# Exploring side-chain swaps in a minibinder for a plant glutaredoxin domain

The target is a glutaredoxin domain-containing protein from flowering plants (Mesangiospermae), and the sequence used here may represent just one domain of it.

Target sequence: MDKVMKLASQRAVVIFSVSSCCMCYSVKSLFHELGVNPAVHELDEEPKGAEMEKALVKLLGRRPAVPAIFIGGRLVGSTDRILSLHLSGKLVPLLRDAGALWL

Starting binder, 85 residues: SRRNVQRALFIIRKFFQRLRIIINEFRGGASARRLFRKIRQLNQFIRMLRRLVREHRYHSRRVDRALDRLQRETDRLEREVRAAN

Modelled complex:
Amino acid sequence: MDKVMKLASQRAVVIFSVSSCCMCYSVKSLFHELGVNPAVHELDEEPKGAEMEKALVKLLGRRPAVPAIFIGGRLVGSTDRILSLHLSGKLVPLLRDAGALWL
Amino acid sequence: SRRNVQRALFIIRKFFQRLRIIINEFRGGASARRLFRKIRQLNQFIRMLRRLVREHRYHSRRVDRALDRLQRETDRLEREVRAAN
Repeated sequence: MDKVMKLASQRAVVIFSVSSCCMCYSVKSLFHELGVNPAVHELDEEPKGAEMEKALVKLLGRRPAVPAIFIGGRLVGSTDRILSLHLSGKLVPLLRDAGALWL
Repeated sequence: SRRNVQRALFIIRKFFQRLRIIINEFRGGASARRLFRKIRQLNQFIRMLRRLVREHRYHSRRVDRALDRLQRETDRLEREVRAAN
């Protein structure tokens, strides 16, 4: 828990991911298309990845634990939440408020 | 709105690109277990996006046709992987 929250607070956008995950790829691609460069932490490459995965399950309240997206140090959710925000036009304002986007 | 349709079509196009990558992995001899996992993830995405489109009341034939195409091509890949294994 402590490591996840520490990493999540270090950048405007933080994504916890697994390198083989298609949903993780789609979220990263969406952010890059929007002009955002998220901090990405691949759990399969983290020494304490299993502990971090357990913490993310608790925070999200469900499996799978990835992708888990933090904006402005706050957990936004996973793929479905990010896509919902994007489709409703609310994602860009949220990113702007967090300082991840200019304009 | 037209902006929402464009946002949905952009997302769907990214998943067509992902499907093409998986097809190339199949042709390159990737394991059936790995391929089926990725196909399952695509099917989960299609169900998710249909739900979100319905919830946000996007009434667009373009989005519906694009999702139907993505589903058909994903189903075709699944059948081909099964036939080869």

The site is mostly helical and draws on two stretches of the target, Ser20 to Leu34 and Thr79 to Gly89. The binder meets it with its first two helices. At the start, helix 1 presents Arg7, Phe10, Ile11, Phe15 and Arg18, while helix 2 presents Gln41, Phe45, Met48, Leu52 and His56.

Every structure and outcome here comes from computation, with no affinity measured. Each round makes one swap in the best design so far and compares the two, and only swaps predicted to improve binding are carried forward.

## 1. Phe10→Gln

What happens when Phe10→Gln replaces an aromatic ring on helix 1 with an amide? The swap is predicted to improve binding, and it is kept. The phenylalanine rests against the target's Glu33, whereas glutamine forms a hydrogen bond with it. The binder's Lys14 also gains a salt bridge to that glutamate. A hydrogen-bond donor probably suits the charged carboxylate better than a nonpolar ring does.

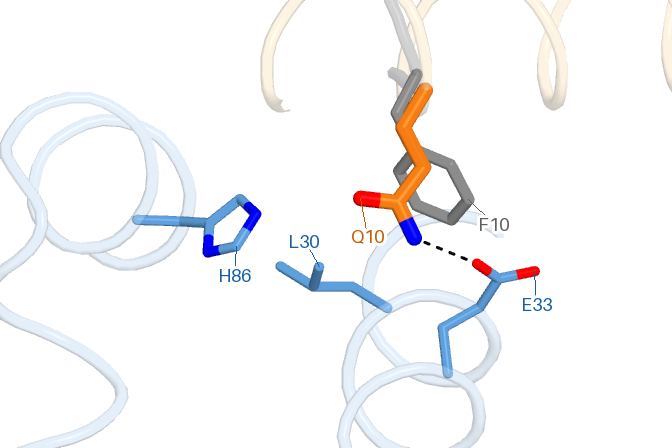
Phe10→Gln, with the old side chain in gray, the new one in orange and the target's Leu30, Glu33 and His86 in blue. Throughout, dashed lines are the polar contacts of just the one model drawn; the text counts only contacts that most of the models share.

## 2. Lys14→Ile

One turn along the helix, how does Lys14→Ile fare? It is predicted to improve binding greatly and joins the best design so far. Lysine's salt bridge disappears, but isoleucine nestles against the target's Ser26, Ser29, Leu30 and Glu33. Nearby, the binder's Gln10 gains a hydrogen bond to target His86, Ile11 meets that same histidine, and Arg7 reaches target Gly89. Covering this face of the target helix with a nonpolar group appears to be worth more than the charge pair.

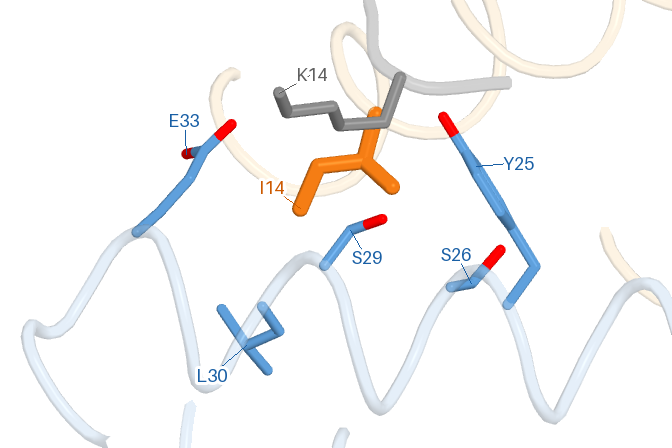
Lys14→Ile beside the target's Ser26, Ser29, Leu30 and Glu33.

## 3. Ile14→Gln

What about Ile14→Gln, which makes the same position polar but uncharged? This is predicted to impair binding severely, so isoleucine stays. Glutamine touches the target's Ser29 and hydrogen-bonds to Glu33, but gives up Ser26 and Leu30. The binder's Ile21 also loses target Tyr25, and its Arg7 shifts from target Gly89 to Leu87. As with lysine, a polar link to the glutamate seems a poor substitute for close nonpolar contact.

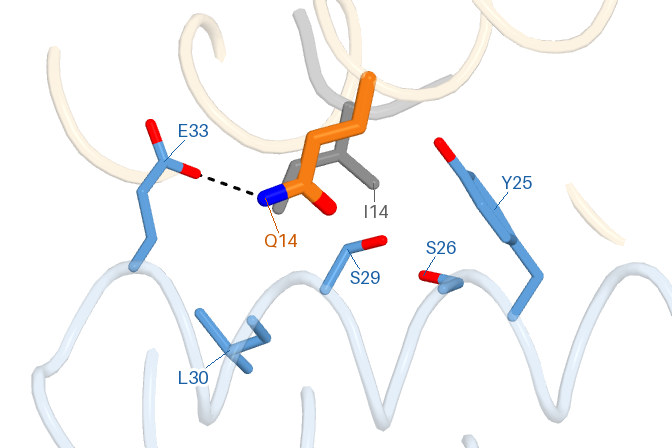
Ile14→Gln with target residues Tyr25, Ser26, Ser29, Leu30 and Glu33.

## 4. Arg7→Asn

Does shortening a side chain early in helix 1, through Arg7→Asn, make a difference? Predicted binding is about the same, and arginine remains. Arginine lies against the target's His86 and Gly89, while asparagine keeps only His86 and adds a hydrogen bond to its backbone. Elsewhere, the binder's Gln41 loses a hydrogen bond to the backbone of target Cys22. The gains and losses may simply cancel.

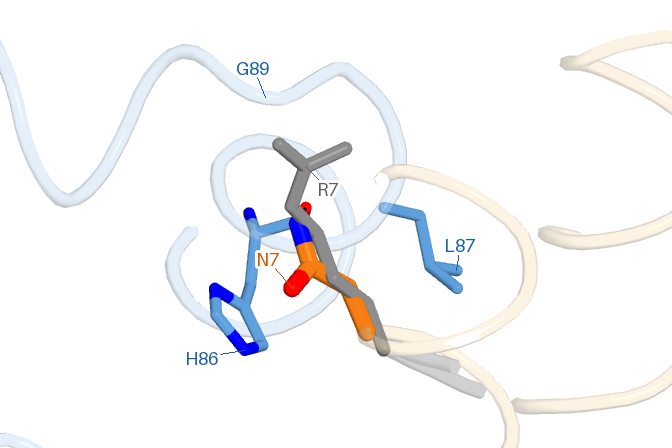
Arg7→Asn near the target's His86, Leu87 and Gly89.

## 5. Phe15→Arg

How does the design respond when Phe15→Arg puts a charge in the middle of helix 1? The swap is predicted to impair binding sharply and is dropped. Phenylalanine sits against the target's Ser26. With arginine, the binder cannot be placed reliably on the target, so there are no new contacts to interpret. One possibility is that the ring occupies a sheltered space where a charge is hard to accommodate.

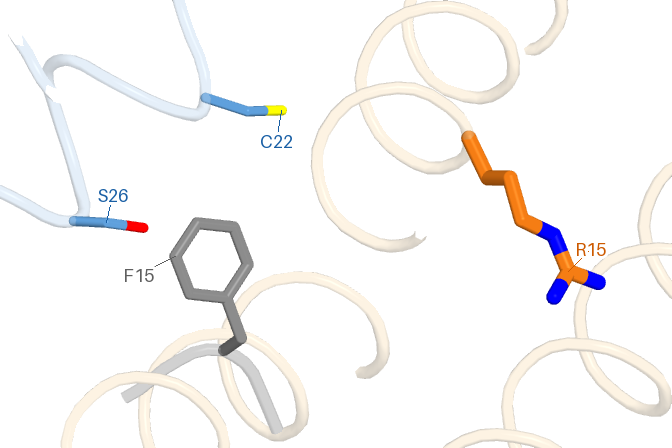
Phe15→Arg, with the variant laid onto the earlier design's pose, beside the target's Cys22 and Ser26.

## 6. Gln41→Glu

Over on helix 2, what does Gln41→Glu do? It leaves predicted binding essentially unchanged, so glutamine stays. Both side chains touch the target's Cys22 and hydrogen-bond to its backbone, and the binder's Arg7 picks up a contact with target Leu87. The amide and the acid have nearly the same shape and both can accept a hydrogen bond, which may explain why either serves.

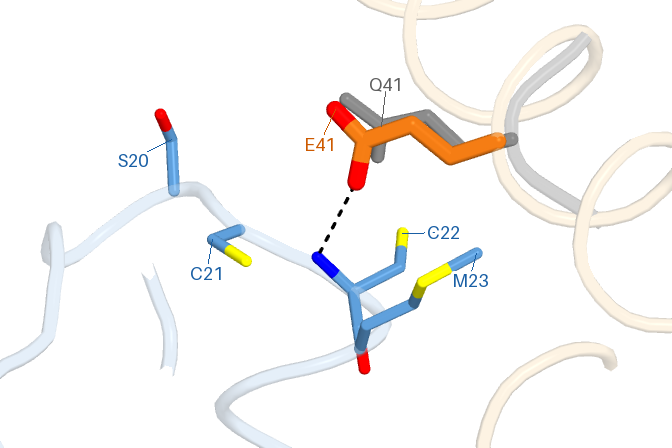
Gln41→Glu alongside target residues Ser20, Cys21, Cys22 and Met23.

## 7. Phe45→Leu

What comes of Phe45→Leu, which keeps a helix 2 position nonpolar but makes it smaller? Binding is predicted to improve, and leucine is carried forward. Going into this round, the phenylalanine leans on the target's Leu83. Leucine instead engages Cys22 and Met23, in the other stretch of the site, while the binder's Leu52 gains target Ser84. The smaller branched group may let the helix settle more snugly.

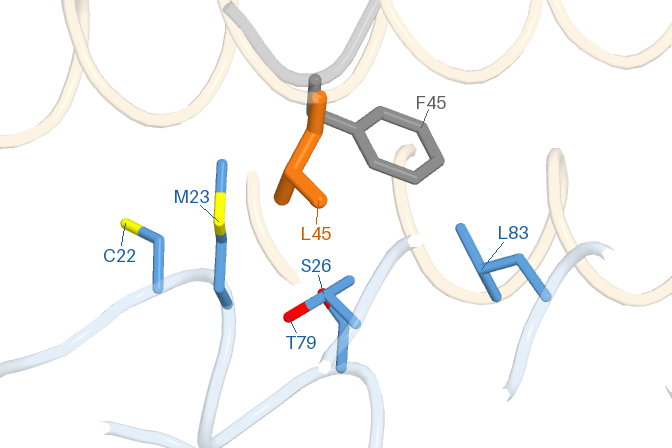
Phe45→Leu among the target's Cys22, Met23, Ser26, Thr79 and Leu83.

## 8. Ile14→His

Back on helix 1, how does a polar ring perform in Ile14→His? It is predicted to impair binding, and isoleucine is retained. Histidine still touches the target's Ser29, Leu30 and Glu33, and even hydrogen-bonds to Glu33, against which the binder's Gln10 now also rests. The contact with target Ser26 is lost, however. Lysine, glutamine and histidine all bond to the glutamate yet miss this serine, suggesting that isoleucine's shape and nonpolar surface are what count.

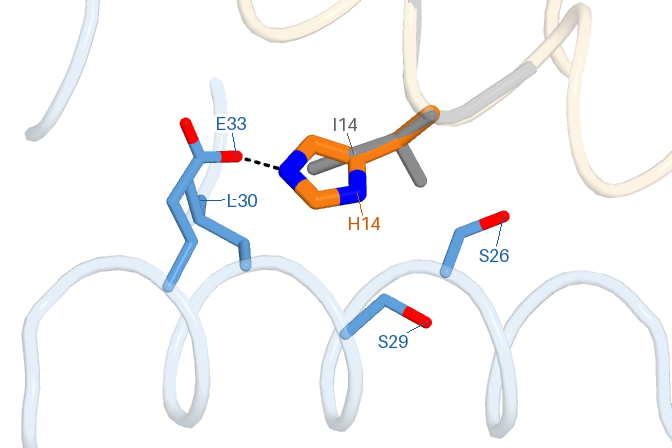
Ile14→His facing target residues Ser26, Ser29, Leu30 and Glu33.

## 9. Tyr58→Trp

What if Tyr58→Trp enlarges a ring in the loop after helix 2? Predicted binding holds level, so tyrosine is left in place. Tyrosine contacts the target's Leu87 and hydrogen-bonds to its backbone, whereas tryptophan only grazes it. The binder's His56 also loses target Ser84. These losses may be offset by a new salt bridge from binder Arg13 to target Glu33 and a new contact between binder Leu49 and target Leu87.

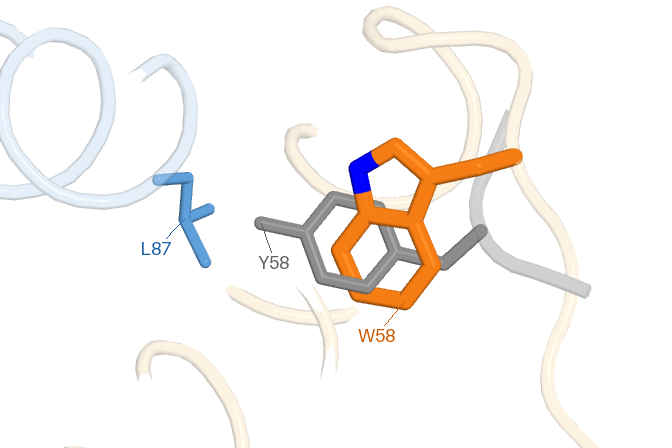
Tyr58→Trp next to the target's Leu87.

## 10. Arg7→Leu

How does Arg7→Leu, a change from charged to nonpolar on helix 1, turn out? It makes no appreciable difference to predicted binding and is not adopted. Leucine maintains the contact with the target's His86 but lets go of Gly89. Arginine, asparagine and leucine all reach the histidine and fare alike, so neither the positive charge nor the glycine contact seems essential.

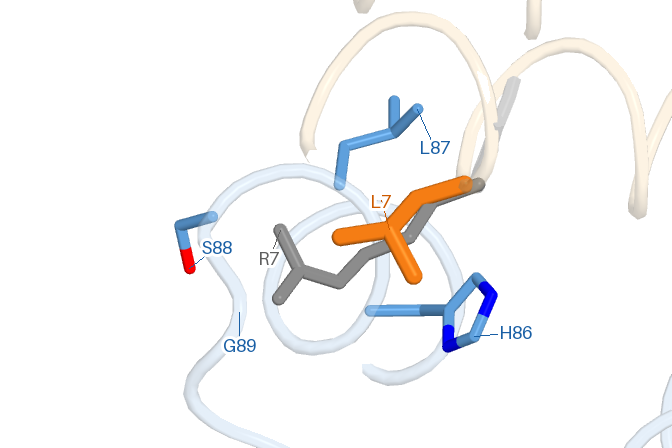
Arg7→Leu beside the target stretch from His86 to Gly89.

## 11. Met48→Phe

What follows when Met48→Phe trades a flexible chain on helix 2 for a rigid ring? The swap is predicted to impair binding, so methionine stays. Methionine spans the site, touching the target's Met23 on one side and Thr79 and Asp80 on the other. Phenylalanine retains only Met23. The binder's Gln44 gains target Met23, but its His56 loses target Ser84. The ring is probably too bulky or stiff to fit beside Thr79 and Asp80.

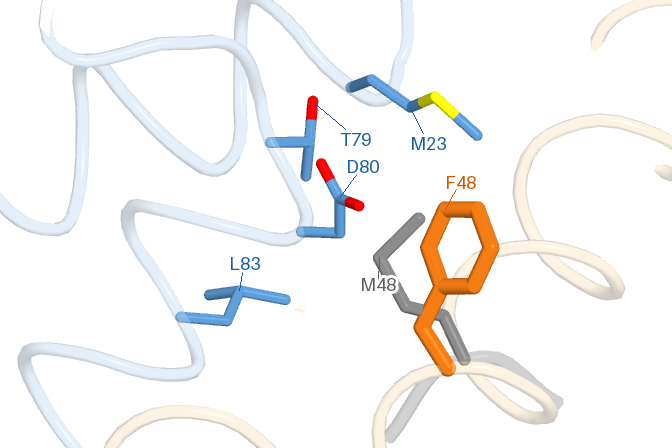
Met48→Phe amid target residues Met23, Thr79, Asp80 and Leu83.

## 12. Gln6→Arg

Does it matter if Gln6→Arg adds a positive charge near the start of helix 1? Binding is predicted to stay much as it is, and the swap is set aside. Neither glutamine nor arginine makes a lasting contact with the target. The position presumably faces solvent, where either polar side chain is comfortable.

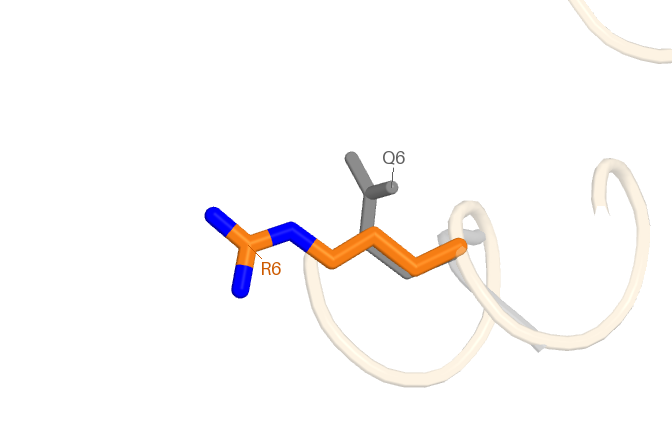
Gln6→Arg, with no target residue close enough to be drawn.

## 13. Arg18→Ile

Further along helix 1, what is the effect of Arg18→Ile? Isoleucine is predicted to improve binding, and this variant becomes the best design so far. It preserves arginine's contacts with the target's Cys22 and Tyr25 and adds Ser26. On helix 2, the binder's Leu45 also reaches that serine, and Gln44 gains target Met23 as Met48 loses it. A compact nonpolar group likely fits against the cysteine and tyrosine more closely than a long charged one.

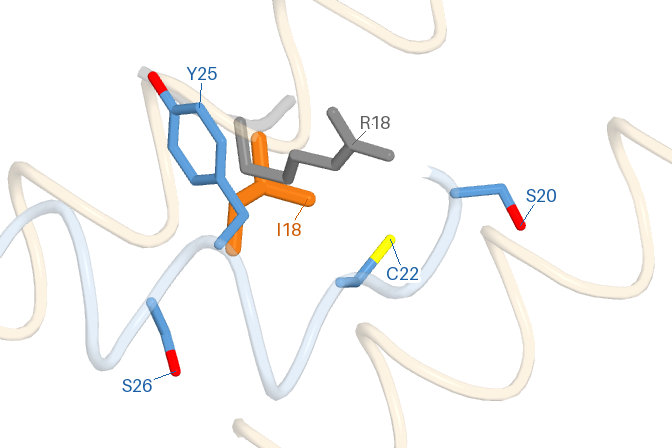
Arg18→Ile with the target's Ser20, Cys22, Tyr25 and Ser26.

## 14. His56→Val

What does His56→Val bring to the far end of helix 2? The prediction for binding hardly moves, so histidine remains. Histidine lies against the target's Leu87 and Ser88, while the shorter valine reaches only Leu87. The serine contact, at the rim of the site, appears to contribute little.

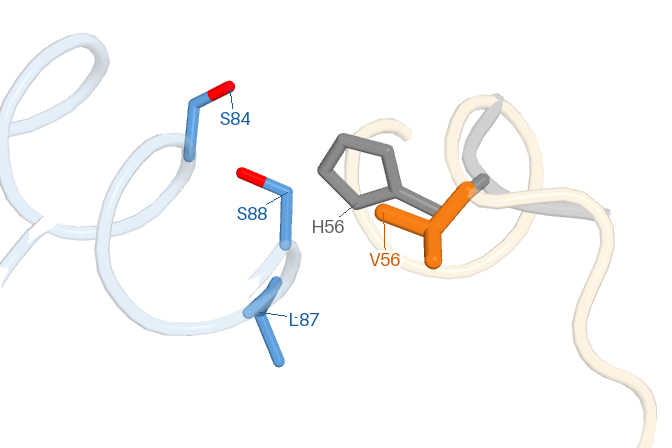
His56→Val near target residues Ser84, Leu87 and Ser88.

## 15. Arg34→Val

And at the opposite end of that helix, how does Arg34→Val compare? The two designs are predicted to bind about equally, and arginine is retained. It only brushes Ser20 in a target loop, and valine has no consistent partner on the target. There seems to be little interaction here to lose.

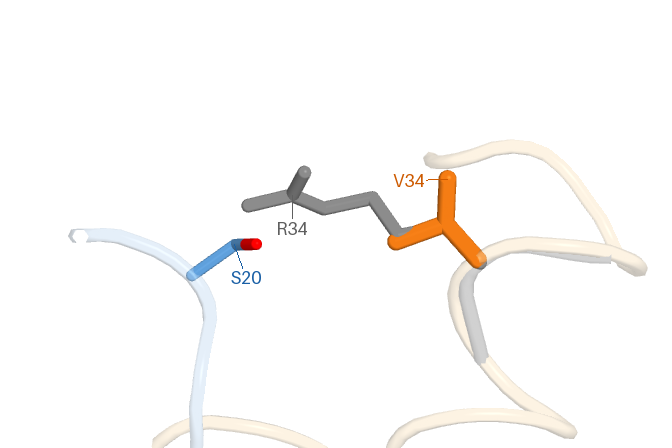
Arg34→Val and the target's Ser20.

## 16. Ala8→Gly

What happens when Ala8→Gly removes a methyl group from helix 1? The swap is neutral for predicted binding and is not carried forward. Both residues make only glancing contact with the target's Leu87. Glycine generally makes helices less stable, but any such cost does not show in this comparison.

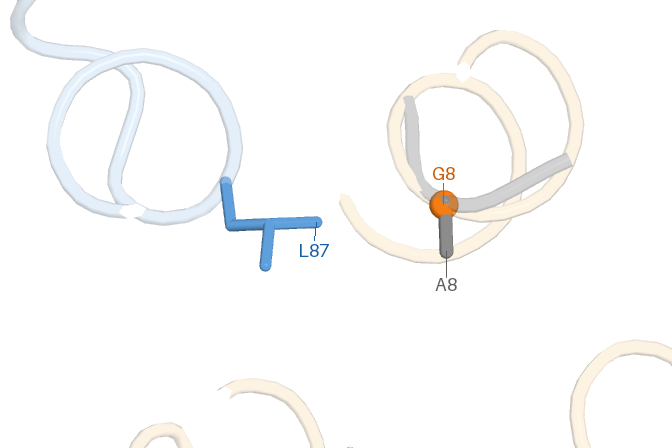
Ala8→Gly near the target's Leu87.

## 17. Met48→Thr

How does a small polar side chain do on helix 2, in Met48→Thr? Predicted binding is comparable, so methionine stays. By now methionine touches the target's Thr79 and Asp80. Threonine keeps Asp80, and the binder's Arg51 gains a salt bridge to that aspartate, perhaps making up for the lost contact. Taken with the phenylalanine result, this suggests that the position tolerates shrinking better than added bulk.

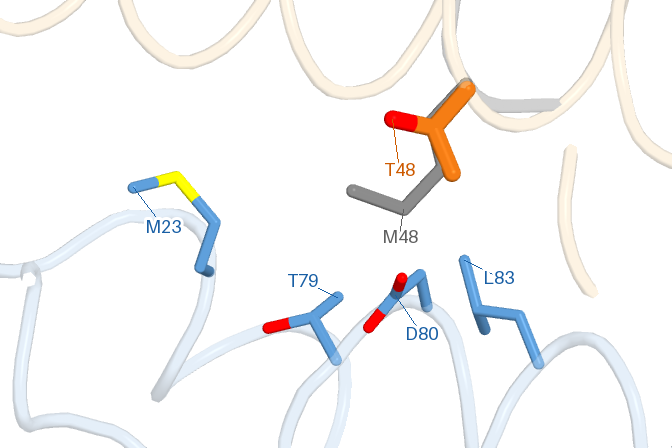
Met48→Thr opposite the target's Met23, Thr79, Asp80 and Leu83.

## 18. Leu52→Val

One turn further on, what results from trimming a carbon with Leu52→Val? No real change in binding is predicted, and leucine remains. Valine keeps the target's Ser84 and Leu87 but falls short of Leu83. The binder's Met48 takes up target Leu83 and Met23, which may compensate. Contacts shift elsewhere too: the binder's Ile11 and His56 both lose target Leu87, and Ile11 gains target Leu30.

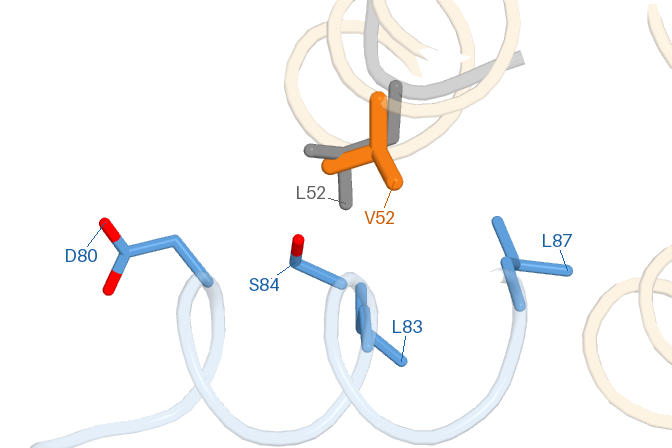
Leu52→Val beside target residues Asp80, Leu83, Ser84 and Leu87.

## 19. Lys38→Leu

What does removing a charge early in helix 2, with Lys38→Leu, do? It leaves predicted binding about where it is, so lysine stays. Lysine touches the target's Ser20 and Cys22, and leucine only Cys22. The binder's Arg34 and Arg37 form new hydrogen bonds to that serine, while its Gln44 loses target Met23. Neighboring side chains seem able to stand in along this target loop.

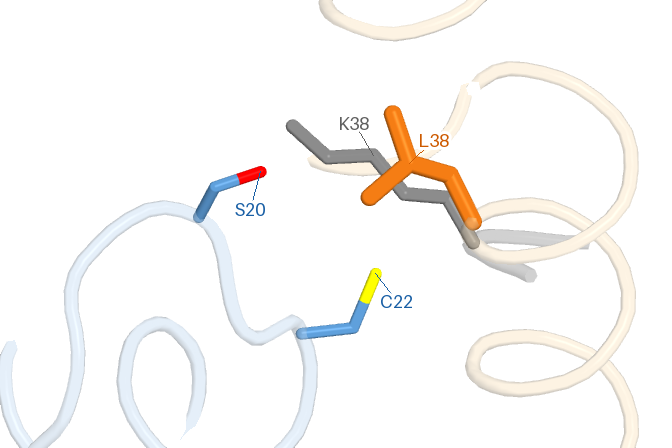
Lys38→Leu with the target's Ser20 and Cys22.

## The resulting design

The best design overall is the one from round 13, carrying Phe10→Gln + Lys14→Ile + Arg18→Ile + Phe45→Leu. Together, these swaps are predicted to improve binding greatly over the start.

Final sequence: SRRNVQRALQIIRIFFQILRIIINEFRGGASARRLFRKIRQLNQLIRMLRRLVREHRYHSRRVDRALDRLQRETDRLEREVRAAN

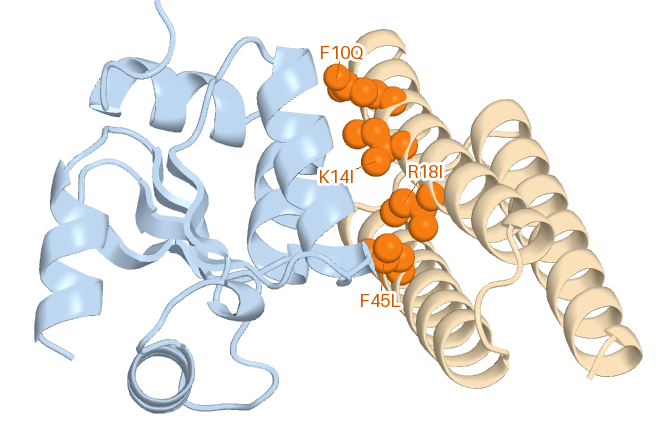
The whole final complex, with the target in pale blue, the binder in pale orange and the side chains that differ from the start as orange spheres.

## What this target wants from a binder

The predictions favor branched nonpolar side chains against the target helix that runs from Cys22 through Glu33. The strongest case is isoleucine at binder position 14, covering the target's Ser26, Ser29, Leu30 and Glu33. Isoleucine at 18 and leucine at 45 extend that surface over the target's Cys22, Met23 and Tyr25. Phenylalanine is worth retaining at 15, although only arginine is compared with it. At position 10 the preference turns polar, with glutamine hydrogen-bonding to the target's Glu33 and His86.

The target's other stretch, from Thr79 to Gly89, is met by the binder's Arg7, Ile11, Met48, Leu49, Leu52 and His56. Ile11 and Leu49 are never varied, so their importance is inferred from contacts alone. The rest accept smaller side chains, one at a time, with little predicted change. Across the site, binder position 41 reaches the backbone of target Cys22 with either glutamine or glutamate, and positions 6, 8, 34, 38 and 58 each tolerate the one alternative tried.

In the binder, the predictions argue against polar or charged residues at 14, even when they bond to the target's Glu33, against arginine at 15 or 18, and against phenylalanine at 10, 45 or 48. They favor a close fit of medium-sized nonpolar side chains at the center of the site, with hydrogen bonds toward its edges.